# Fitting a minibinder to a bacterial cupin

A tryptophan, the only one in the target's sequence, sits on a strand at the binding site, offering a broad ring to lean against and a nitrogen that can donate a hydrogen bond. It belongs to a bacterial cupin type-1 domain-containing protein, and facing it is our 77-residue helical minibinder. None of these binders has been made or tested; the structures and the effects on binding are all computed.

The target: MKNIVCENEVEVQHLPGRDLQWLFTPEQNVSEAFSMNVVVIKPGCTVTPAHSHPEKEEVIYIVDGSGKTYINGYIYDVCKGTAVLFPKKSIHMLRNTGEVDMKVVCFFTPQATLADYEFHEQVVFPE

The starting binder: GAKKFKSYKEMSEAVDKLLKKYANDPEGYAEAIVEVLKVNAGSQYGYSAMQQVAYGLQDDPEYFREFLKAFNELKKQ

Predicted starting complex, target first:
Amino acid sequence: MKNIVCENEVEVQHLPGRDLQWLFTPEQNVSEAFSMNVVVIKPGCTVTPAHSHPEKEEVIYIVDGSGKTYINGYIYDVCKGTAVLFPKKSIHMLRNTGEVDMKVVCFFTPQATLADYEFHEQVVFPE
Amino acid sequence: GAKKFKSYKEMSEAVDKLLKKYANDPEGYAEAIVEVLKVNAGSQYGYSAMQQVAYGLQDDPEYFREFLKAFNELKKQ
Repeated sequence: MKNIVCENEVEVQHLPGRDLQWLFTPEQNVSEAFSMNVVVIKPGCTVTPAHSHPEKEEVIYIVDGSGKTYINGYIYDVCKGTAVLFPKKSIHMLRNTGEVDMKVVCFFTPQATLADYEFHEQVVFPE
Repeated sequence: GAKKFKSYKEMSEAVDKLLKKYANDPEGYAEAIVEVLKVNAGSQYGYSAMQQVAYGLQDDPEYFREFLKAFNELKKQ
């Protein structure tokens, strides 16, 4: 059923430094309001480059692991149980600073589209 | 023309081939990637393609800047 998705049945996309699994996408027509994925970020890896979504909010929830997030010039510690809101147009990144995989559930509202990506290649985490 | 991808591997190989083809032409690469994303709109592979493009260009900031200039202009259309 489109209403129930087990992540172990979902194709894993092996992006550099992270694995990505889309649970709900626009093509599935299950939700008109949002898209949802799961990301596993390897120790020491950052989701780069920094990016923003002009027309959507993103919420992430840290299922396991720990790290740092960048939001519009500010850096915050995150760990298991942390929810983070990335407002529309916010420039953001997420980095696993721990020794274990960082598992993150990500929601986008409205659903992801081509027009919703702006990359900010000059924005990096401090060393 | 661009095709609708059926797998991550197919998408990854197509994006990499385009970068090699347009290695000295960031505007051409941007045009090609916009077409890929239009055909794969709403698809999980459209999202991942954009992440892969950005990751592949981050180590060549001059090329990336020119790519983004063209890409951002084209996506308004």

The binder's third helix supplies most of the contacts. Its Q44 and Y47 meet that tryptophan, W22, while Q44, Y45 and S48 form hydrogen bonds with the target's E11 or Q13. Further along, binder M50 and A54 join F64 and L68 of helix 4 around the target's F119. This design is our first running best, and each variant is built on the running best and compared with it.

## Q44→Y + K75→R

We begin with Q44→Y + K75→R, which ranks lower. Binder Q44 hydrogen-bonds to target Q13 beside W22, and K75, on helix 4, bonds to the backbone of target Y117. After the substitutions, the model cannot place the binder reliably. Tyrosine may be too bulky beside the tryptophan, though either change could be responsible.

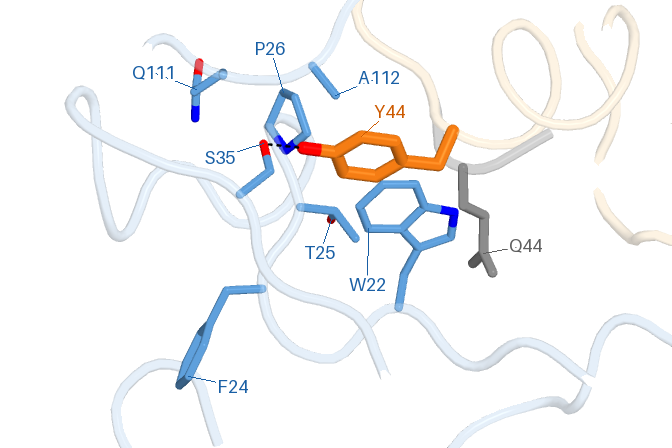
Q44→Y near target W22 and T25, with the old side chain in gray, the new one in orange and target residues in blue. The close-ups each come from a single predicted structure, whose polar contacts are dashed; a bond that most other predictions lack is treated as absent in the text.

## L37→D + Q51→D

The pair L37→D + Q51→D comes out behind in the prediction. L37, on helix 2, rests against target L114, and Q51, on helix 3, hydrogen-bonds to target R18. The variant has no dependable placement. Aspartate could in principle pair with the arginine, but it is shorter than glutamine, and a charge beside the target's leucine is probably costly.

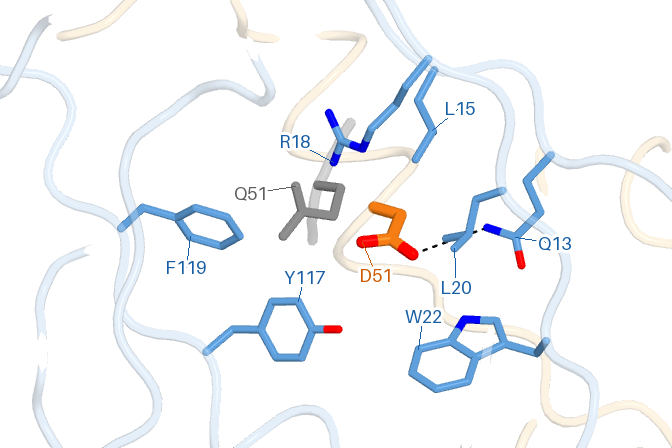
Q51→D with target R18, L20 and Y117.

## Y45→F + Y47→S

With Y45→F + Y47→S, the design is less likely to bind, by the model, and its position becomes uncertain. Phenylalanine lacks the hydroxyl that Y45 offers target E11, and serine removes the ring that Y47 lays against target L20 and W22. Helix 3 plausibly loses both a polar anchor and hydrophobic cover.

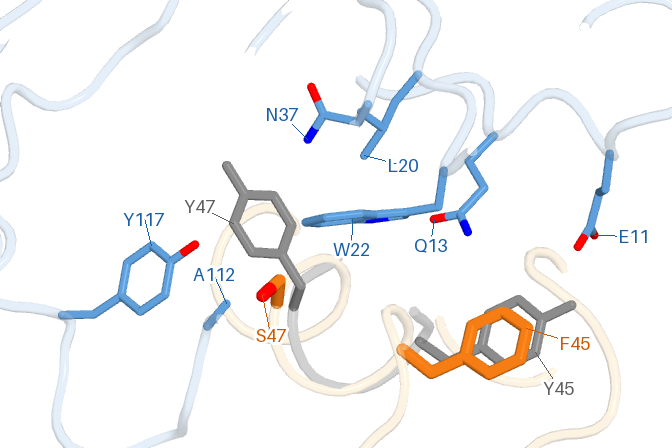
Y45→F + Y47→S, laid onto the earlier design's pose, near target E11, Q13, L20 and W22.

## Y45→F + Y55→H

Y45→F + Y55→H ranks worse. The hydroxyl facing target E11 goes again, and further along helix 3, a smaller, more polar ring replaces the tyrosine against target P16. Aromatic rings stack well on proline, so that exchange may matter, but there is no trustworthy complex in which to check.

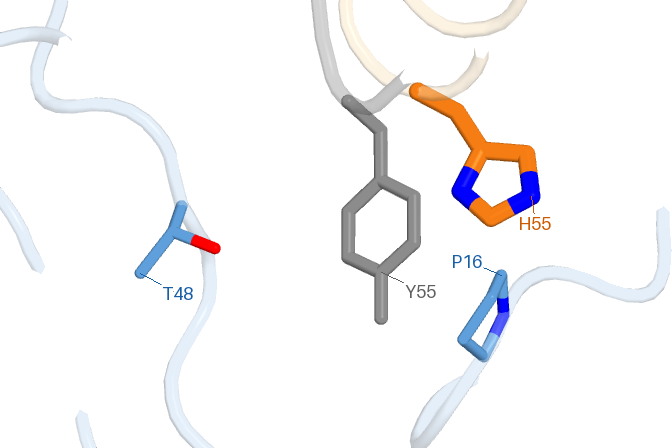
Y55→H beside target P16 and T48.

## R65→W + K75→Y

On helix 4, R65→W + K75→Y ranks about level, and we keep the starting design. Tryptophan leans on target E121, which arginine only grazes. Y75 trades the bond to the backbone of target Y117 for contact with L114 and A115. The binder shifts, and its K4 loses a salt bridge to target E27, so gains and losses may cancel.

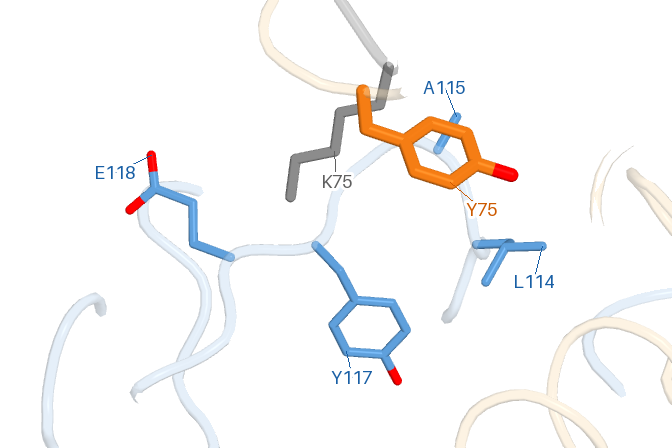
K75→Y near target L114, A115 and Y117.

## Y45→R + M50→E + A54→T

The triple Y45→R + M50→E + A54→T falls behind in the prediction, with no settled arrangement on the target. In the running best, Y45 meets target E11 and Q13, M50 lies against Y117 and F119, and A54 fits by P49 and F119. Glutamate probably suits that aromatic patch poorly, and branched threonine may crowd it.

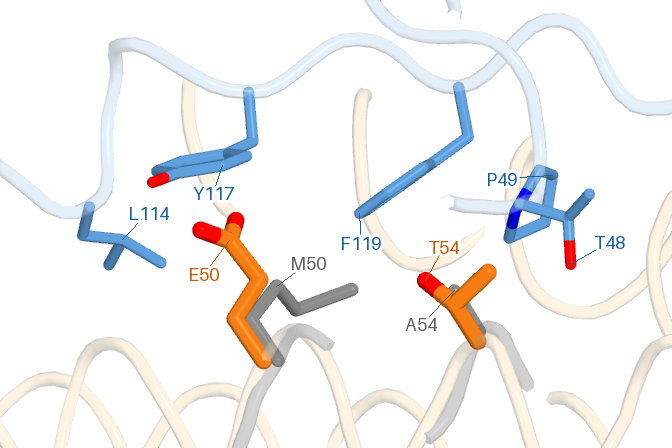
M50→E + A54→T, overlaid on the earlier design's pose, with target P49, Y117 and F119.

## Y8→V + Q44→P + A49→R

Next, Y8→V + Q44→P + A49→R ranks lower. Y8, on helix 1, runs along target Q13, H14 and L15, and Q44 bonds to Q13, while binder A49 has no lasting partner. The new contacts cannot be read with confidence. Valine has much less reach than tyrosine, and proline cannot reproduce glutamine's side-chain hydrogen bond; either might contribute.

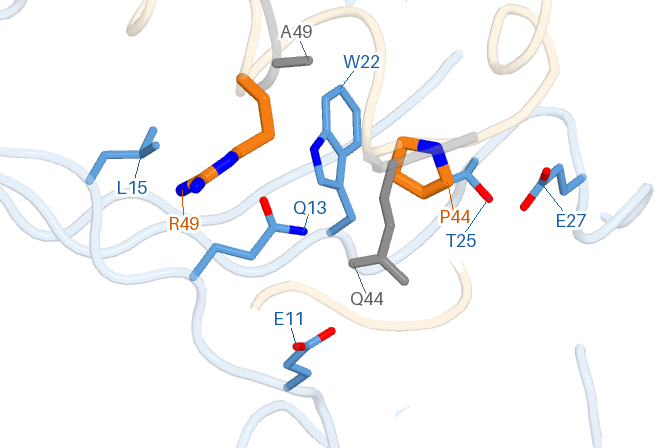
Q44→P + A49→R, superimposed on the earlier design's pose, near target Q13, L15 and W22.

## S48→Q + M50→F + F64→H

S48→Q + M50→F + F64→H leaves the ranking essentially unchanged and is not kept. Q48 still bonds to target Q13 and now reaches W22, while F50 adds target L114 to its neighbours. H64 hydrogen-bonds to target E121 but gives up P49 and F119. In the shifted complex, extra contact from helix 3 may offset what helix 4 surrenders.

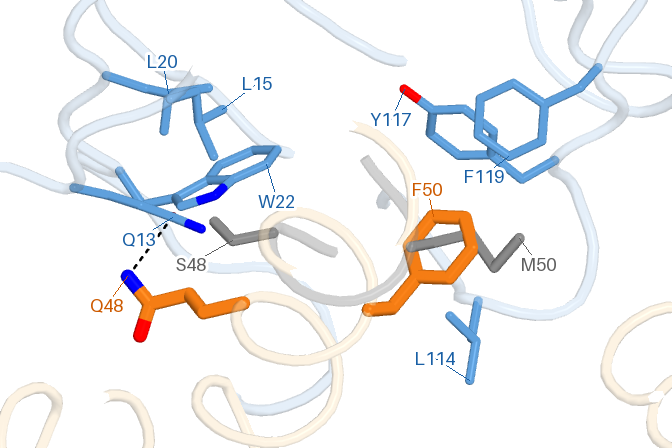
S48→Q + M50→F among target Q13, W22, L114, Y117 and F119.

## Y45→K + L68→M

Y45→K + L68→M comes out ahead in the prediction and becomes the running best. Lysine abandons target E11 and Q13 and only brushes E27, while methionine keeps leucine's contact with target F119. Those local changes hardly explain a gain. The binder also moves, however, bringing its Y8 and the backbone of K9 into new contacts with target E11, and its Q44 against target T25. The benefit may lie in that reseating.

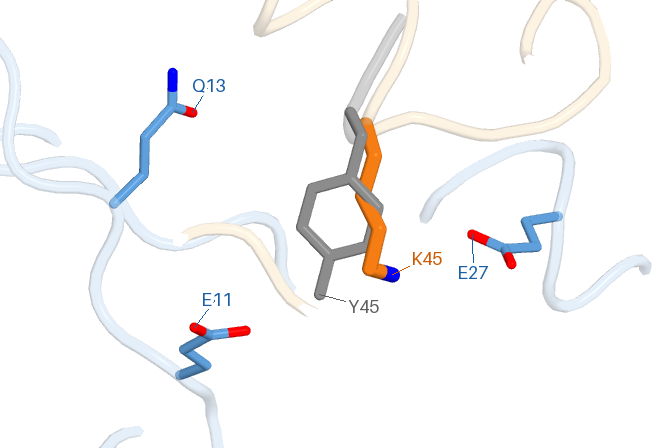
Y45→K with target E11, Q13 and E27.

## S43→K + Q52→L

Against this new running best, S43→K + Q52→L ranks worse. S43, in the loop before helix 3, hydrogen-bonds to target E27; lysine makes a backbone bond there, without the salt bridge its charge might suggest. Position 52 touches target L15 either way. Binder Y55 gains target T48 but loses a bond to the backbone of P16, a possible cost.

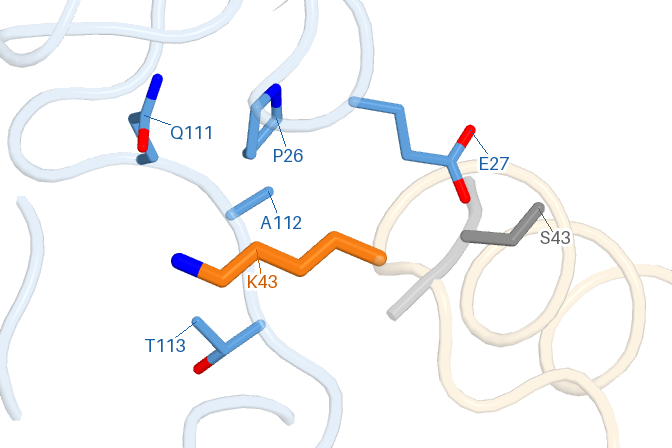
S43→K near target P26 and E27.

## S7→K + M50→F

The model finds S7→K + M50→F less likely to bind. K7, just before helix 1, makes fuller contact with target E11, and F50 meets the same L114, Y117 and F119 as methionine now does. Nearby, binder A54 loses target P49, and Y55 changes partners. The rigid ring may disturb its neighbours, although an earlier combination tolerates it.

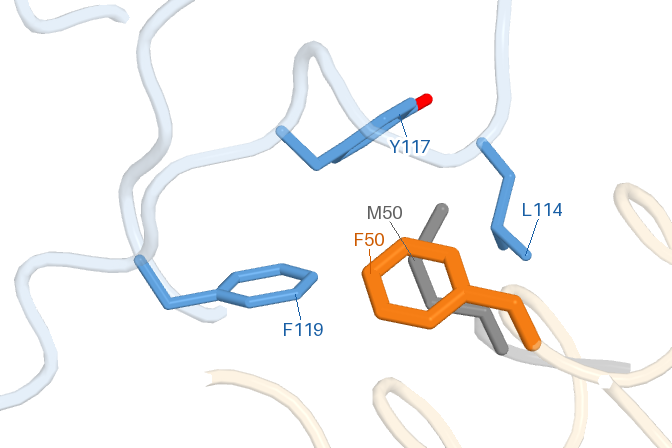
M50→F against target L114, Y117 and F119.

## Y8→N + S48→M

Y8→N + S48→M ranks lower. Asparagine adds hydrogen bonds to the backbone of target E11 and V12 but leaves Q13. Methionine lies against target Q13 and W22, with a backbone bond to Q13, where serine hydrogen-bonds to both. Losing that small hydroxyl may hurt, as may the lost contact between binder F71 and target F119.

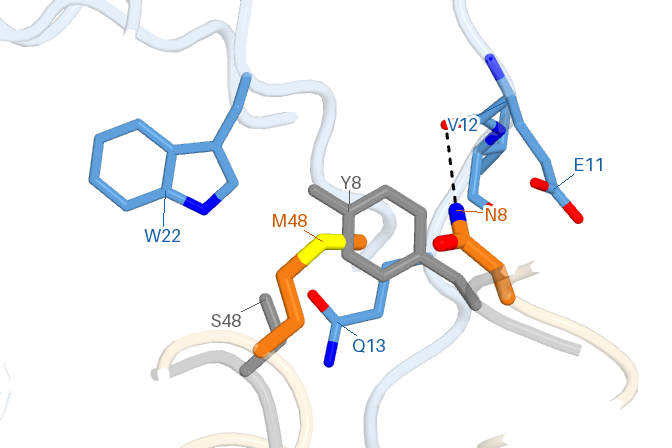
Y8→N + S48→M with target E11, V12, Q13 and W22.

## Q44→K + Q58→A

The prediction puts Q44→K + Q58→A behind. K44 keeps target W22 and T25 and adds E27 and the backbone of A112. At the other end of helix 3, alanine touches target P49 but cannot make glutamine's hydrogen bond to T48. Binder S48 also loses its bond to W22, so the new contacts seem not to repay the lost ones.

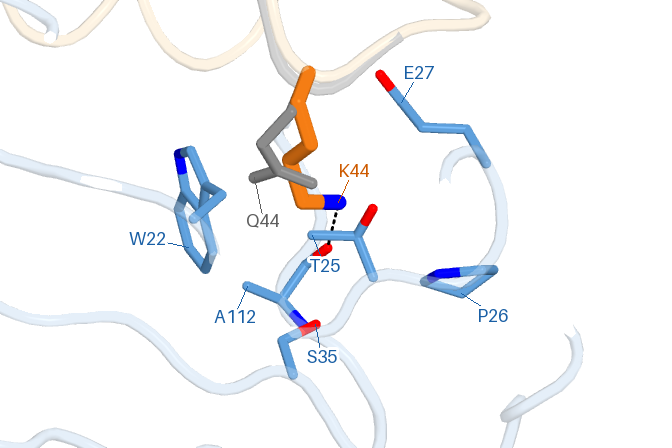
Q44→K among target W22, T25, E27 and A112.

## Q52→H + A54→R

Q52→H + A54→R ranks far worse. Binder Q52 lies against target L15 and A54 against P49 and F119, but the variant finds no convincing fit. A likely reason is that long, charged arginine cannot occupy a hydrophobic spot suited to a methyl group, though histidine may share the blame.

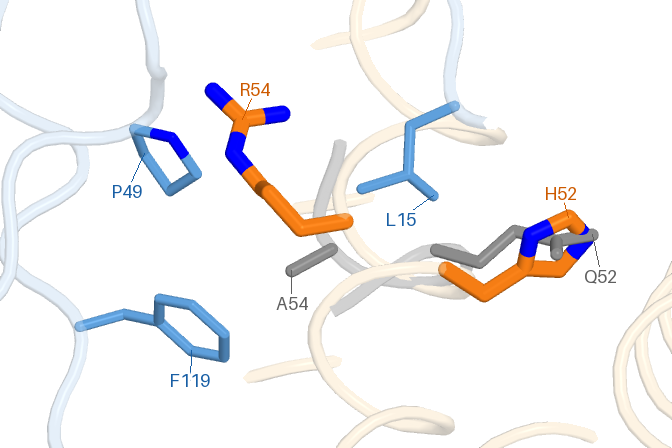
Q52→H + A54→R near target L15, P49 and F119.

## Y8→S + K45→Y

Y8→S + K45→Y is more likely to bind, by the model, and both substitutions carry forward. Serine keeps the backbone bond to target E11 and the contact with Q13. The restored Y45 again bonds to E11 and covers Q13, and binder Q44 regains its own bond to Q13. Since positions 8 and 45 address the same stretch of target, one large ring there may fit better than two.

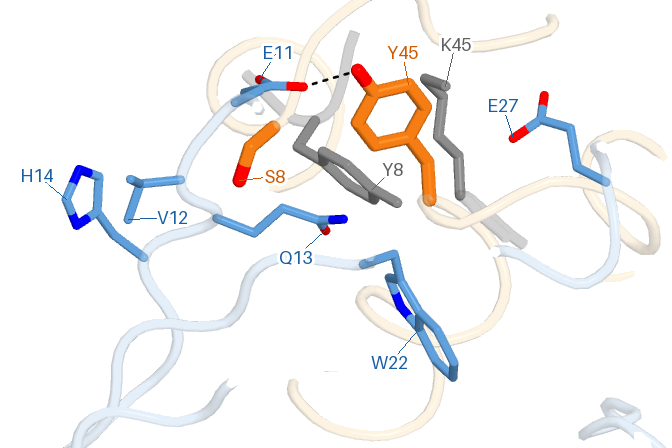
Y8→S + K45→Y along target E11, V12, Q13 and H14.

## G46→R + F64→H

G46→R + F64→H comes out far behind in the prediction. On helix 3, arginine presses against target L114, which glycine scarcely reaches. H64 again exchanges target P49 and F119 for a hydrogen bond to E121. That histidine also appears in a variant that ranks level, so suspicion falls on the bulky charge beside leucine, but the differing backgrounds leave this unproven.

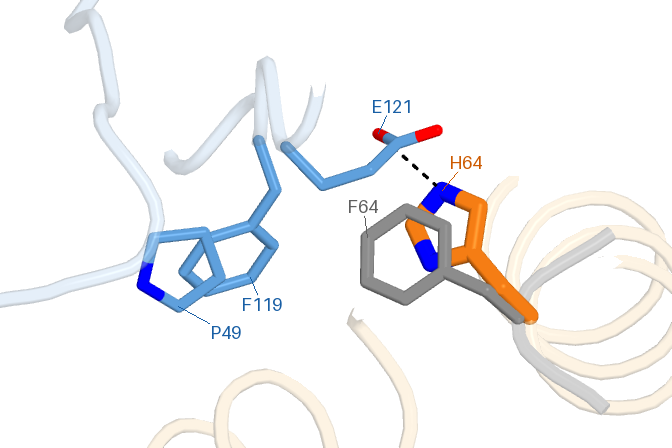
F64→H with target P49, F119 and E121.

## D16→E + K38→R + M68→L

D16→E + K38→R + M68→L ranks higher and takes over as the running best. Leucine, back at 68, contacts target E121 as well as F119. Binder Y47 and Q51 both gain target Y117, although Q51 releases R18. Positions 16 and 38, on helices 1 and 2, have no persistent target partner before or after, so the contacts do not explain any part they play.

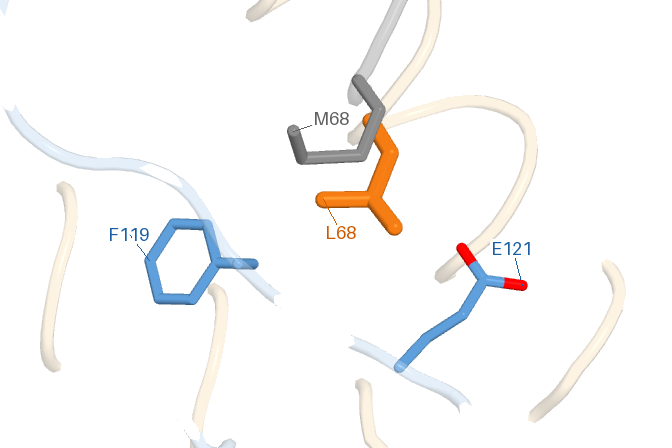
M68→L beside target F119 and E121.

## K9→E + Q52→Y + E66→F

K9→E + Q52→Y + E66→F roughly ties with the running best, which stays. Tyrosine touches target P16 just as glutamine does, E9 on helix 1 only skims target E11, and position 66 on helix 4 remains out of steady contact. The interface changes little, consistent with the outcome.

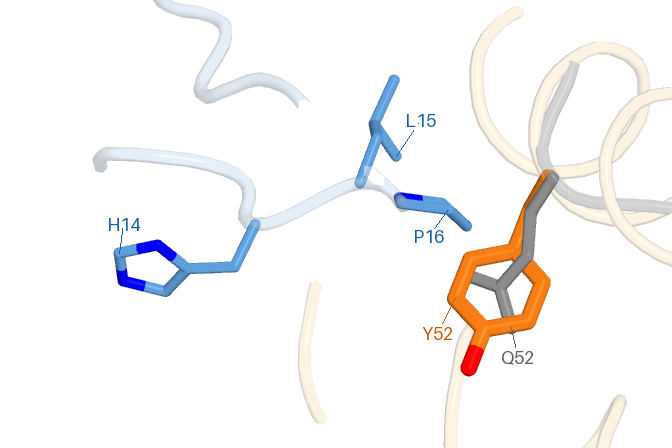
Q52→Y near target H14, L15 and P16.

## A41→I + Q52→Y + G56→A

A41→I + Q52→Y + G56→A ranks about the same and is not carried forward. Y52 now spans target L15 and P16. Loop position 41 loses its faint contact with target L114, and position 56 on helix 3 has no regular partner either way. The added aromatic contact brings no evident net benefit.

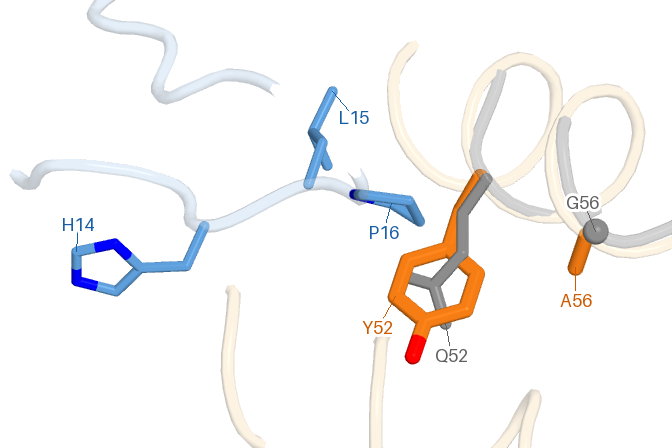
Q52→Y + G56→A with target H14, L15 and P16.

## Y8→S + D16→E + K38→R

The overall best is the variant produced by D16→E + K38→R + M68→L. With positions 45 and 68 back at their original residues, it differs from the start only by Y8→S + D16→E + K38→R. Yet it ranks far better, and its interface is predicted with confidence. Of the three, only S8 steadily touches the target, but no variant isolates its effect.

Its sequence: GAKKFKSSKEMSEAVEKLLKKYANDPEGYAEAIVEVLRVNAGSQYGYSAMQQVAYGLQDDPEYFREFLKAFNELKKQ

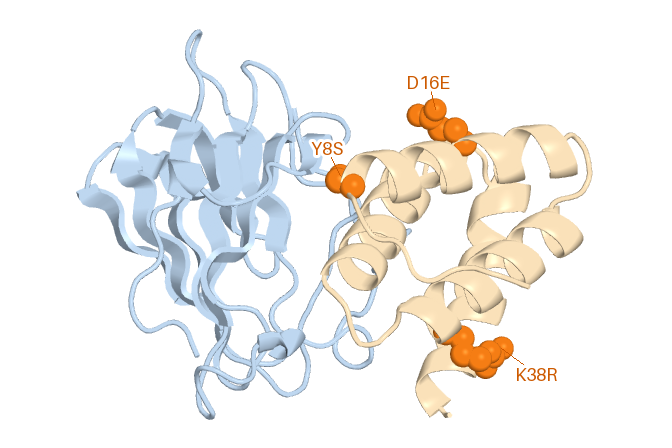
The whole final complex, with the target in pale blue, the binder in pale orange and side chains that differ from the start as orange spheres.

So what does this target want? Around its E11, Q13 and W22, the predictions favor neutral hydrogen-bonding side chains: binder Q44, Y45 and S48, with a small serine at 8 that keeps the backbone bond. Y45 is replaceable in at least one setting, since lysine there appears in an improved variant. At binder position 47, they favor an aromatic ring reaching from target W22 to the loop carrying L114 and Y117.

Around the target's P49, L114, Y117 and F119, the predictions favor a hydrophobic face made of binder L37, M50, F64, L68 and F71, with a small alanine at 54. At the edges, binder Y55 covers target P16, Q58 bonds to T48, and K75 bonds to the backbone of Y117. Position 52 accepts glutamine or tyrosine.

What they mainly disfavor is new charge against that hydrophobic surface: acids at binder positions 37 or 50, and especially arginine in place of the small residues at 46 or 54. Each of these preferences is inferred from substitutions made in combination.